The binder, a nanobody, covered a surface of the AA1-like domain-containing protein from Botryosphaeriaceae made up of strands, including the one that ends the chain, and nearby loops. Aromatic side chains and exposed backbone lay there among acidic and basic residues.

The target sequence was: MYLPTVLAGFFALSAVAMPLSSLEPRDLKCARPGDCNRLLDFTISTPRGNDGQIKVDFTIWDDNKATNATTTCSASWKAGTDGWPQQYTTCDDDEFEWSFSKFNSATEWHMEAAHGYLDSPNFYVRSFFNGTAVDADFKCETDATGTRECSLKPDRVINLRWYASIA

The starting nanobody was: EVQLVESGGGLVQTGDSLRLSCAASGSTDGIDYMAWFRQAPGKQRELVARVLSDDTPQYADFAKVRFTISRDTAKQTVYLQMSSLRPEDTAVYYCAVRQGFNYYWGQGTQVTVSS

Predicted complex (target, then binder):
């Protein structure tokens, strides 16, 4: 979608006046509420020379109609070690859990997430999601202290697709 | 209140196919979706597949290649066609429906896949 100024032609390309994209910008597998958990505002910082902590912060959103819940999640570990969450750890809302099931670098990893919620007042469900981030998802800058910060490119989210539920 | 009756389970060999059926009766207006769950001994009950009110199917990853869910709306019956069965598919299979704020469950049908 897009929209422009006063022009007889057509405006469908990377033009200026486009409507906001859906919450599933590049993956039709997330077409319906609940098909995906989404990572928003993901940032990861790496200290110079492995001298300090790697820190990760993000928002995770489950737009499932039964819950429509959002929380923030974080972790830190000593740079140069395998200290990232390798088993499920909780977010600020403890019904959300996550881990790096694979962590190759700050910008290349695979995440597992789980979210427990009431699908109806008498029916608790725990649903599982996973997804991959690659270098192309991020923009990175190094500050004056040598700390490298990587964050999602504009209008980019990481989709964690649903793959299983237990009840 | 909705009552659910599953049928079609049994003992089969690896590689066989089975079709499970679940007939819903009672107050069936307003069913949001119909689903199949399964529970193997010592495991938690897991969703196999569900069909939404617009007949869109959704499958857990383990099921999406070998299983097909479908619904006959006129009969209020949901089916699970299982192909290329394996011993790990051995479980009690449960039909479930969501209607508004309630879930209703059948009693389950046993599927046993021998090697």
């Amino acid at each position: 979608m897009y929209l422009p100024t006063v022009l007889a032609g057509f405006f469908a390309l990377s033009a200026v006046a486009m409507p906001l994209s859906s919450l599933e910008p590049r993956d039709l597998k997330c077409a319906r509420p609940g098909d995906c958990n989404r990572l928003l505002d993901f940032t990861i910082s790496t200290p110079r020379g492995n001298d300090g902590q790697i820190k990760v912060d993000f928002t995770i959103w489950d737009d499932n109609k039964a819950t429509n819940a959002t929380t923030t999640c974080s972790a830190s570990w000593k740079a140069g070690t395998d200290g990232w969450p390798q088993q499920y750890t909780t977010c600020d809302d403890d019904e959300f859990e996550w881990s790096f099931s694979k962590f190759n670098s700050a910008t290349e990893w695979h995440m597992e997430a789980a979210h427990g919620y009431l699908d109806s007042p008498n029916f608790y469900v725990r649903s599982f999601f996973n997804g991959t981030a690659v270098d192309a998802d991020f923009k990175c800058e190094t500050d004056a202290t040598g700390t490298r910060e990587c964050s999602l490119k504009p209008d980019r989210v990481i989709n964690l697709r649903w793959y299983a539920s237990i009840a | 209140e909705v009552q659910l009756v599953e049928s079609g389970g049994g003992l089969v060999q690896t590689g066989d196919s089975l079709r499970l059926s679940c007939a819903a009766s009672g107050s069936t207006d307003g069913i949001d979706y119909m689903a199949w769950f399964r529970q193997a001994p010592g495991k938690q009950r897991e969703l196999v597949a569900r069909v939404l009110s617009d007949d869109t199917p959704q499958y857990a990853d383990f099921a999406k290649v070998r299983f097909t869910i479908s619904r006959d709306t006129a009969k209020q019956t949901v089916y699970l066609q299982m192909s290329s069965l394996r011993p790990e598919d051995t479980a009690v299979y449960y039909c479930a429906v969501r209607q508004g704020f309630n879930y209703y469950w059948g009693q389950g049908t046993q599927v046993t896949v021998s090697s």

All structures were modelled, and each gain or loss in binding was predicted from the modelled interface rather than measured. Residues are numbered sequentially along each chain, without an antibody scheme.

At the start, nanobody framework residues R45, L47 and D61 formed backbone hydrogen bonds with target A167, S165 and Y163, while binder F37, Y103 and W105 gathered around target F123. Binder Y33, R98 and Y103 engaged target D119, and CDR2 met target R32 and D35. This design was the first reference, the running best on which each round was built and against which it was judged.

Round 1 made the CDR3 substitution Y103K and gave a large predicted loss. The tyrosine had hydrogen-bonded to target D119 and laid its ring against target F123. Lysine could in principle pair with the aspartate, but it offers no flat surface to a phenyl ring, and the variant could not be placed on the target with confidence.

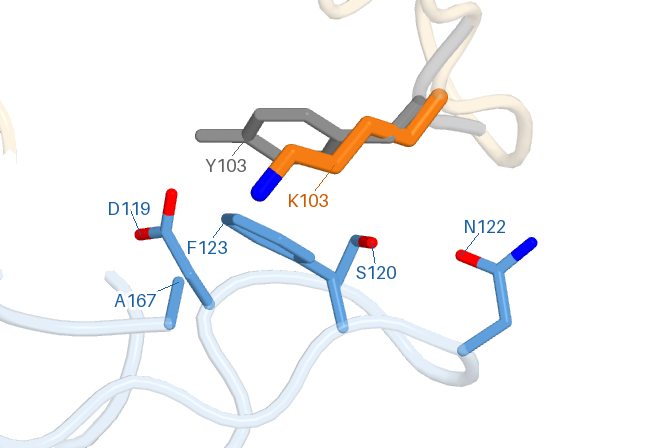
Y103K is overlaid on the reference pose near target D119 and F123, with the old side chain gray, the new one orange and target residues blue. Here and below, any dashes link polar atoms that lie close in one sampled model; a bond that most other predictions lack is treated as absent in the text.

In round 2, Y103L brought a predicted loss. Leucine still rested against target F123 but had no polar group to bond with D119. Hydrophobic contact therefore seemed to supply only part of what the tyrosine contributed.

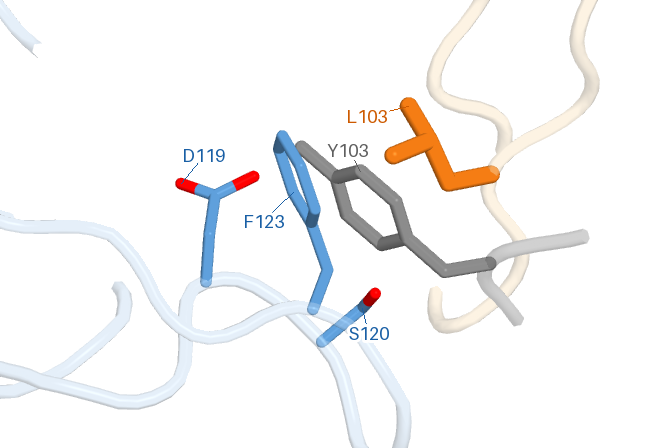
Y103L is shown with target D119, S120 and F123.

A large predicted loss followed Y103R in round 3. No reliable binding geometry emerged, although arginine is well suited to pairing with carboxylates. As with lysine, a positive charge near target D119 apparently could not replace the tyrosine's combination of ring packing and hydrogen bonding.

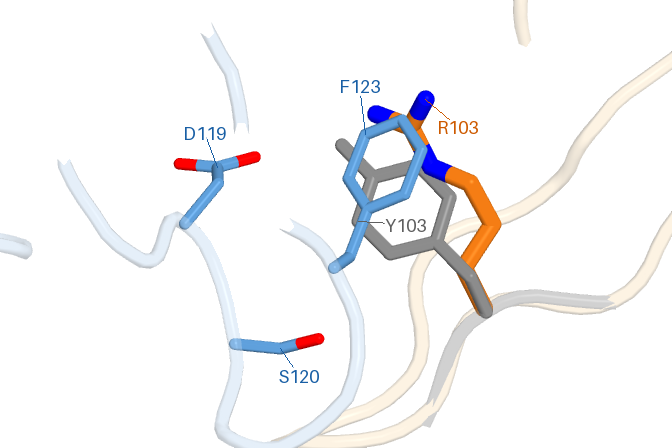
Y103R is overlaid on the reference pose beside target D119, S120 and F123.

Round 4 combined Y33K in CDR1 with N102Y in CDR3, for a large predicted loss. Binder Y33 had hydrogen-bonded to target D119, whereas N102 had only grazed target S120 and N122. The variant's placement was uncertain, and this round alone could not separate the substitutions.

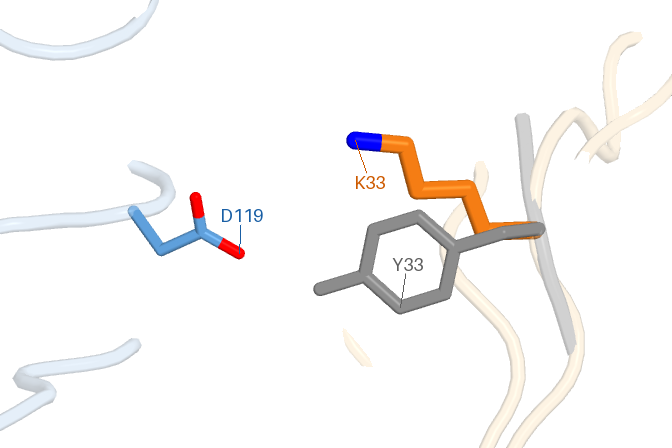
Y33K is overlaid on the reference pose next to target D119.

Pairing N102R with Y103K in round 5 also produced a large predicted loss. Adjacent positive charges replaced a peripheral asparagine and the tyrosine that bridged target D119 and F123, and no dependable complex was obtained. Since Y103K had been similarly costly alone, little could be inferred about N102R.

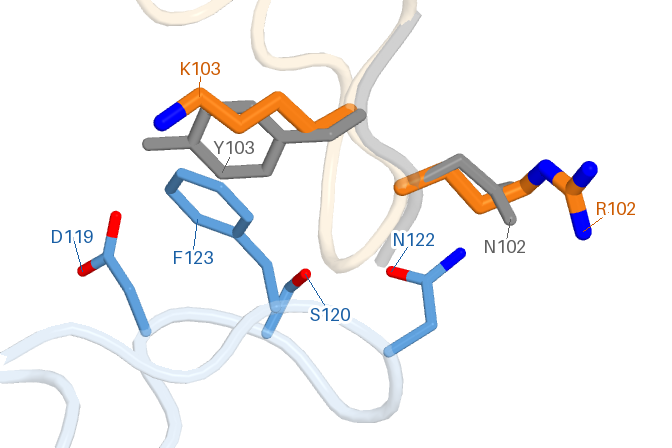
N102R and Y103K are overlaid on the reference pose with target D119, S120, N122 and F123.

Round 6 introduced L52N in CDR2, and the predicted loss was large. The leucine had leaned against target R32, while the asparagine variant had no well-defined position on the target. Arginine presents a hydrocarbon stem and a flat guanidinium face, which a small polar amide would probably cover less well.

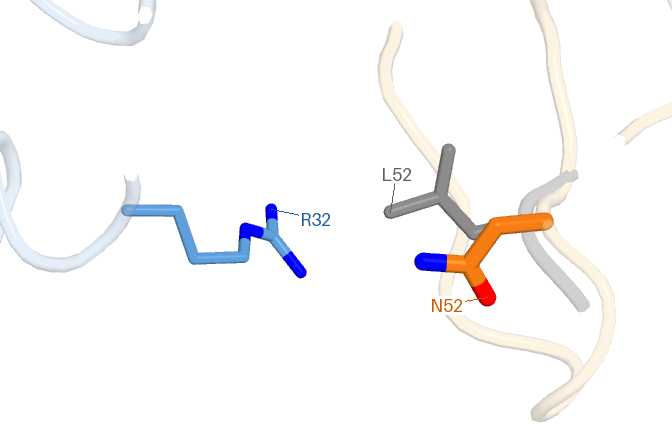
L52N is overlaid on the reference pose beside target R32.

With Q58N, also in CDR2, round 7 returned a large predicted loss. The glutamine had hydrogen-bonded to target D35. Asparagine carries the same amide on a chain shorter by one carbon, so reach may have mattered, although the model was too uncertain to show the new contacts.

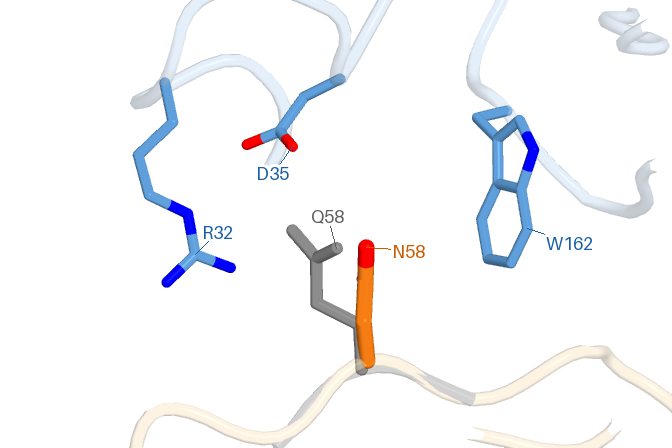
Q58N is overlaid on the reference pose with target R32, D35 and W162.

Q58W, in round 8, likewise led to a large predicted loss. A bulky, rigid indole replaced the flexible partner of target D35, leaving no trustworthy arrangement of the complex. The ring may have been unable to fit while keeping that hydrogen bond.

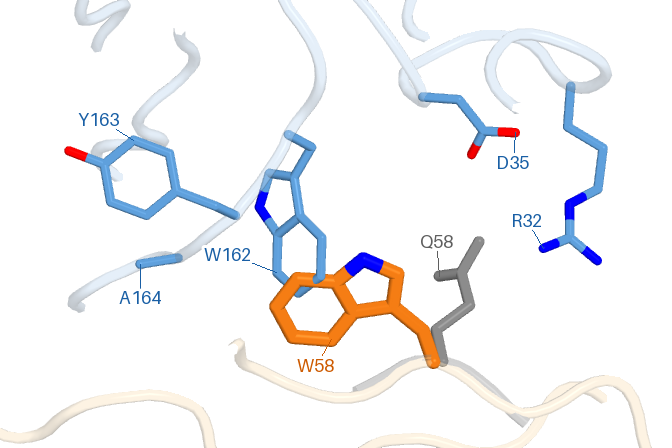
Q58W is overlaid on the reference pose among target R32, D35, W162, Y163 and A164.

Round 9 joined Q58K to N102Y and incurred a large predicted loss. Binder N102 had made little contact, and a lysine replacing Q58 might have paired with target D35, but the variant could not be positioned reliably. Repulsion from nearby target R32 was one possible reason.

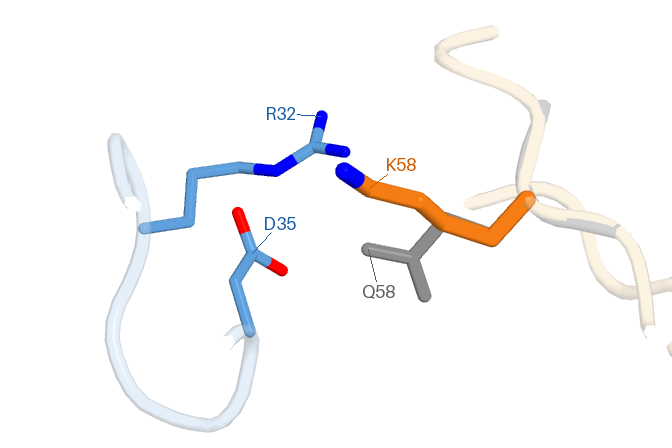
Q58K is overlaid on the reference pose near target R32 and D35.

In round 10, Y59L and Y103K together gave a large predicted loss. Binder Y59, in CDR2, had only brushed target W162, while Y103 had engaged target D119 and F123. The new interface was indeterminate, and because Y103K could have accounted for the result, the effect of Y59L stayed unknown.

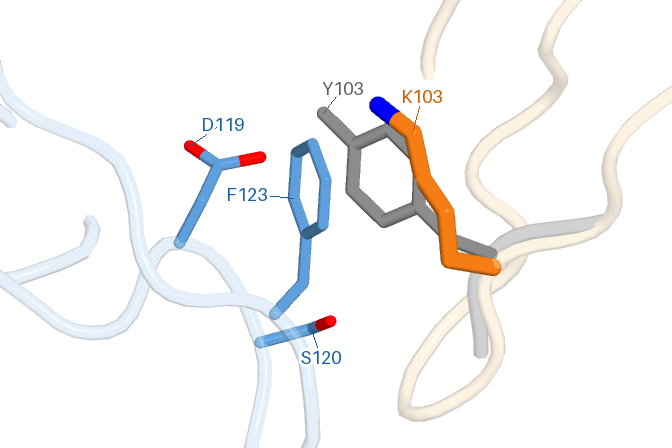
Y103K is shown with target D119, S120 and F123.

The result of Q58E in round 11 was a predicted loss. Glutamate kept the length and shape of glutamine, but the hydrogen bond to target D35 gave way to a close approach of negative charges. Losing the donor and adding repulsion probably explained the decline. The starting design remained the reference.

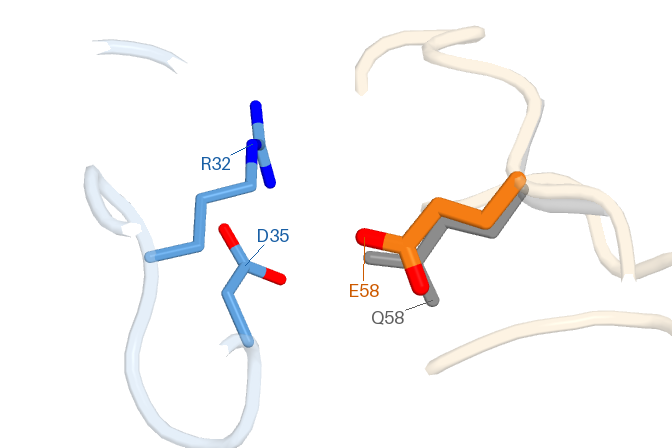
Q58E is shown with target R32 and D35.

Round 12 tested N102Y alone and yielded a predicted gain. Where asparagine had skimmed target S120 and N122, the larger tyrosine packed against N122, plausibly burying more surface at the rim. This suggested that Y33K and Q58K had driven the losses in rounds 4 and 9. N102Y was carried forward in the new reference.

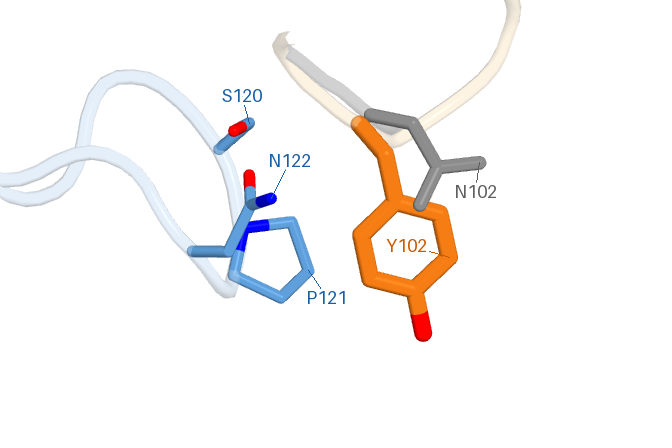
N102Y is shown with target S120, P121 and N122.

Applied to that reference in round 13, Y103R caused a large predicted loss. Binder Y103 had hydrogen-bonded to target D119, packed against D119, S120 and F123, and made a backbone hydrogen bond to N122. With arginine the complex was again poorly defined, so the neighbouring Y102 apparently could not compensate.

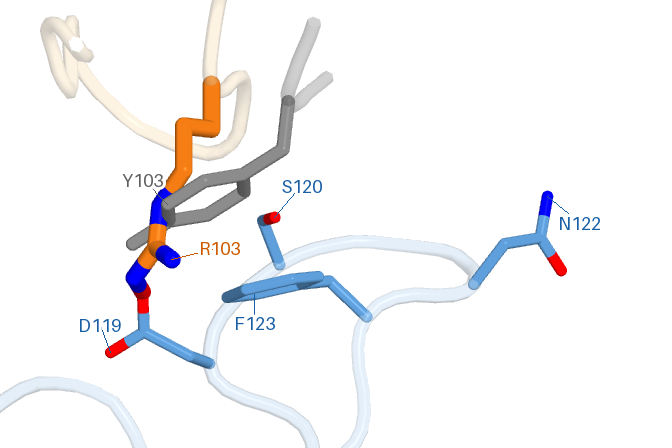
Y103R is shown with target D119, S120, N122 and F123.

A predicted gain came from L52F in round 14. Like leucine, phenylalanine lay against target R32, and its ring may have added a cation–π interaction. Elsewhere, binder Q58 gained packing against target W162, and binder R98 a hydrogen bond to the backbone of target D119. Binder F37 and T56 lost their packing against target A167 and R32, respectively, and Y103 lost its backbone hydrogen bond to target N122. The reference now held L52F and N102Y.

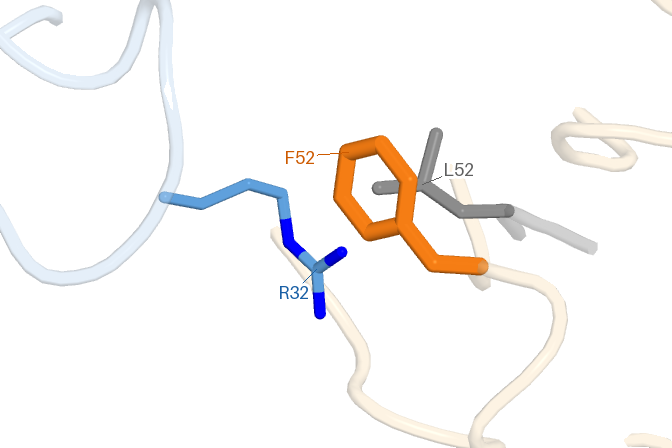
L52F is shown with target R32.

Y103H, in round 15, left predicted binding essentially unchanged. Histidine preserved the hydrogen bond to target D119 and the packing against D119 and F123, adding a hydrogen bond to S120 and a backbone one to N122. A smaller polar ring thus seemed able to do the tyrosine's job, but the extra bonds brought no evident advantage, and the reference kept Y103.

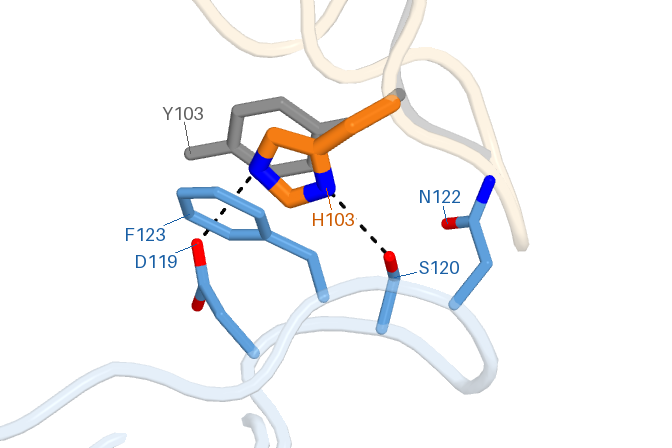
Y103H is shown with target D119, S120, N122 and F123.

Round 16 combined F52I with Y103W and ended in a predicted loss. Unlike the phenylalanine that had lain against target R32, the β-branched isoleucine made no consistent contact. Tryptophan still met target F123 but no longer engaged D119. Binder T56 gained a backbone hydrogen bond to target R32, binder Q58 shifted its packing from target W162 to R32, and binder R98 lost its bond to the D119 backbone. Either substitution could have been responsible, and neither was kept.

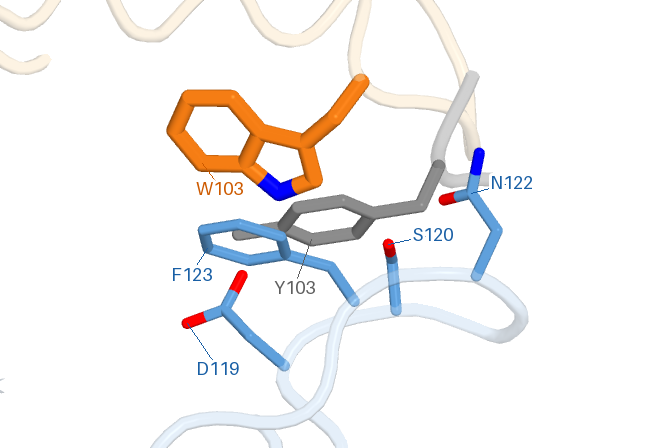
Y103W is shown with target D119, S120, N122 and F123.

In round 17, the CDR3 substitutions R98K and F101G produced a predicted gain. Lysine retained both the salt bridge to target D119 and the hydrogen bond to its backbone. Binder F101 had only lightly touched target S120, P121 and N122, and glycine remained marginally in contact with S120 and P121. These similar contacts did not explain the gain. Glycine may have let the loop settle more easily, but neither substitution was tested alone. Both were kept.

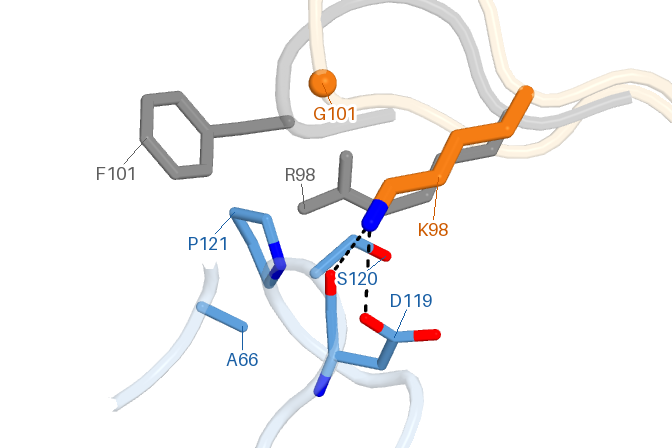
R98K and F101G are shown with target A66, D119, S120 and P121.

The best design overall carried L52F, R98K, F101G and N102Y, and showed a large predicted gain over the start.

Its sequence was: EVQLVESGGGLVQTGDSLRLSCAASGSTDGIDYMAWFRQAPGKQRELVARVFSDDTPQYADFAKVRFTISRDTAKQTVYLQMSSLRPEDTAVYYCAVKQGGYYYWGQGTQVTVSS

In its confidently modelled interface, target R32 was held by packing from binder F52, a salt bridge from D54 and a hydrogen bond from T56. Binder D32 paired with target K65, and binder Y102 now rested against target P121. The framework's backbone bonds to the terminal strand persisted, as did a close approach of like charges between binder K64 and target R161.

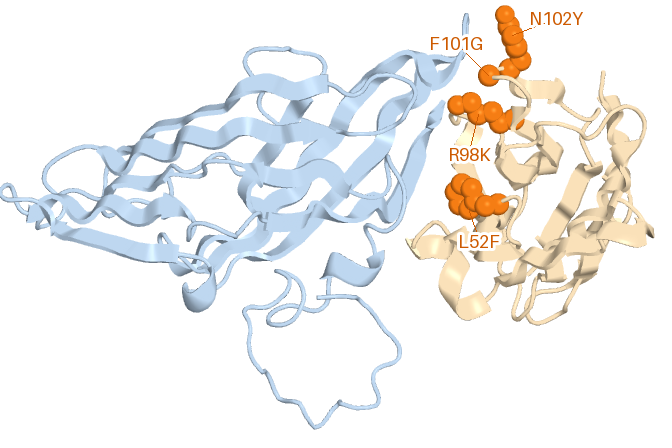
The final complex is shown with the target pale blue, the binder pale orange and side chains that differ from the start as orange spheres.

Taken together, the predictions favored a binder that engaged target D119 and F123 at once through an aromatic, hydrogen-bonding side chain at position 103, either tyrosine or histidine. Tyrosine at binder position 33 and a basic residue at 98 completed the contacts with D119. They also favored phenylalanine at 52 against target R32, glutamine at 58 to reach target D35, and tyrosine at 102, while 101 needed no side chain when 98 was lysine. The framework contacts from binder F37, Q44, R45, L47, D61 and W105 formed much of the remaining interface, although those positions were never varied. The predictions disfavored positive or purely aliphatic side chains at 103, a small polar residue at 52, shorter, bulkier or charged replacements at 58, and probably lysine at 33.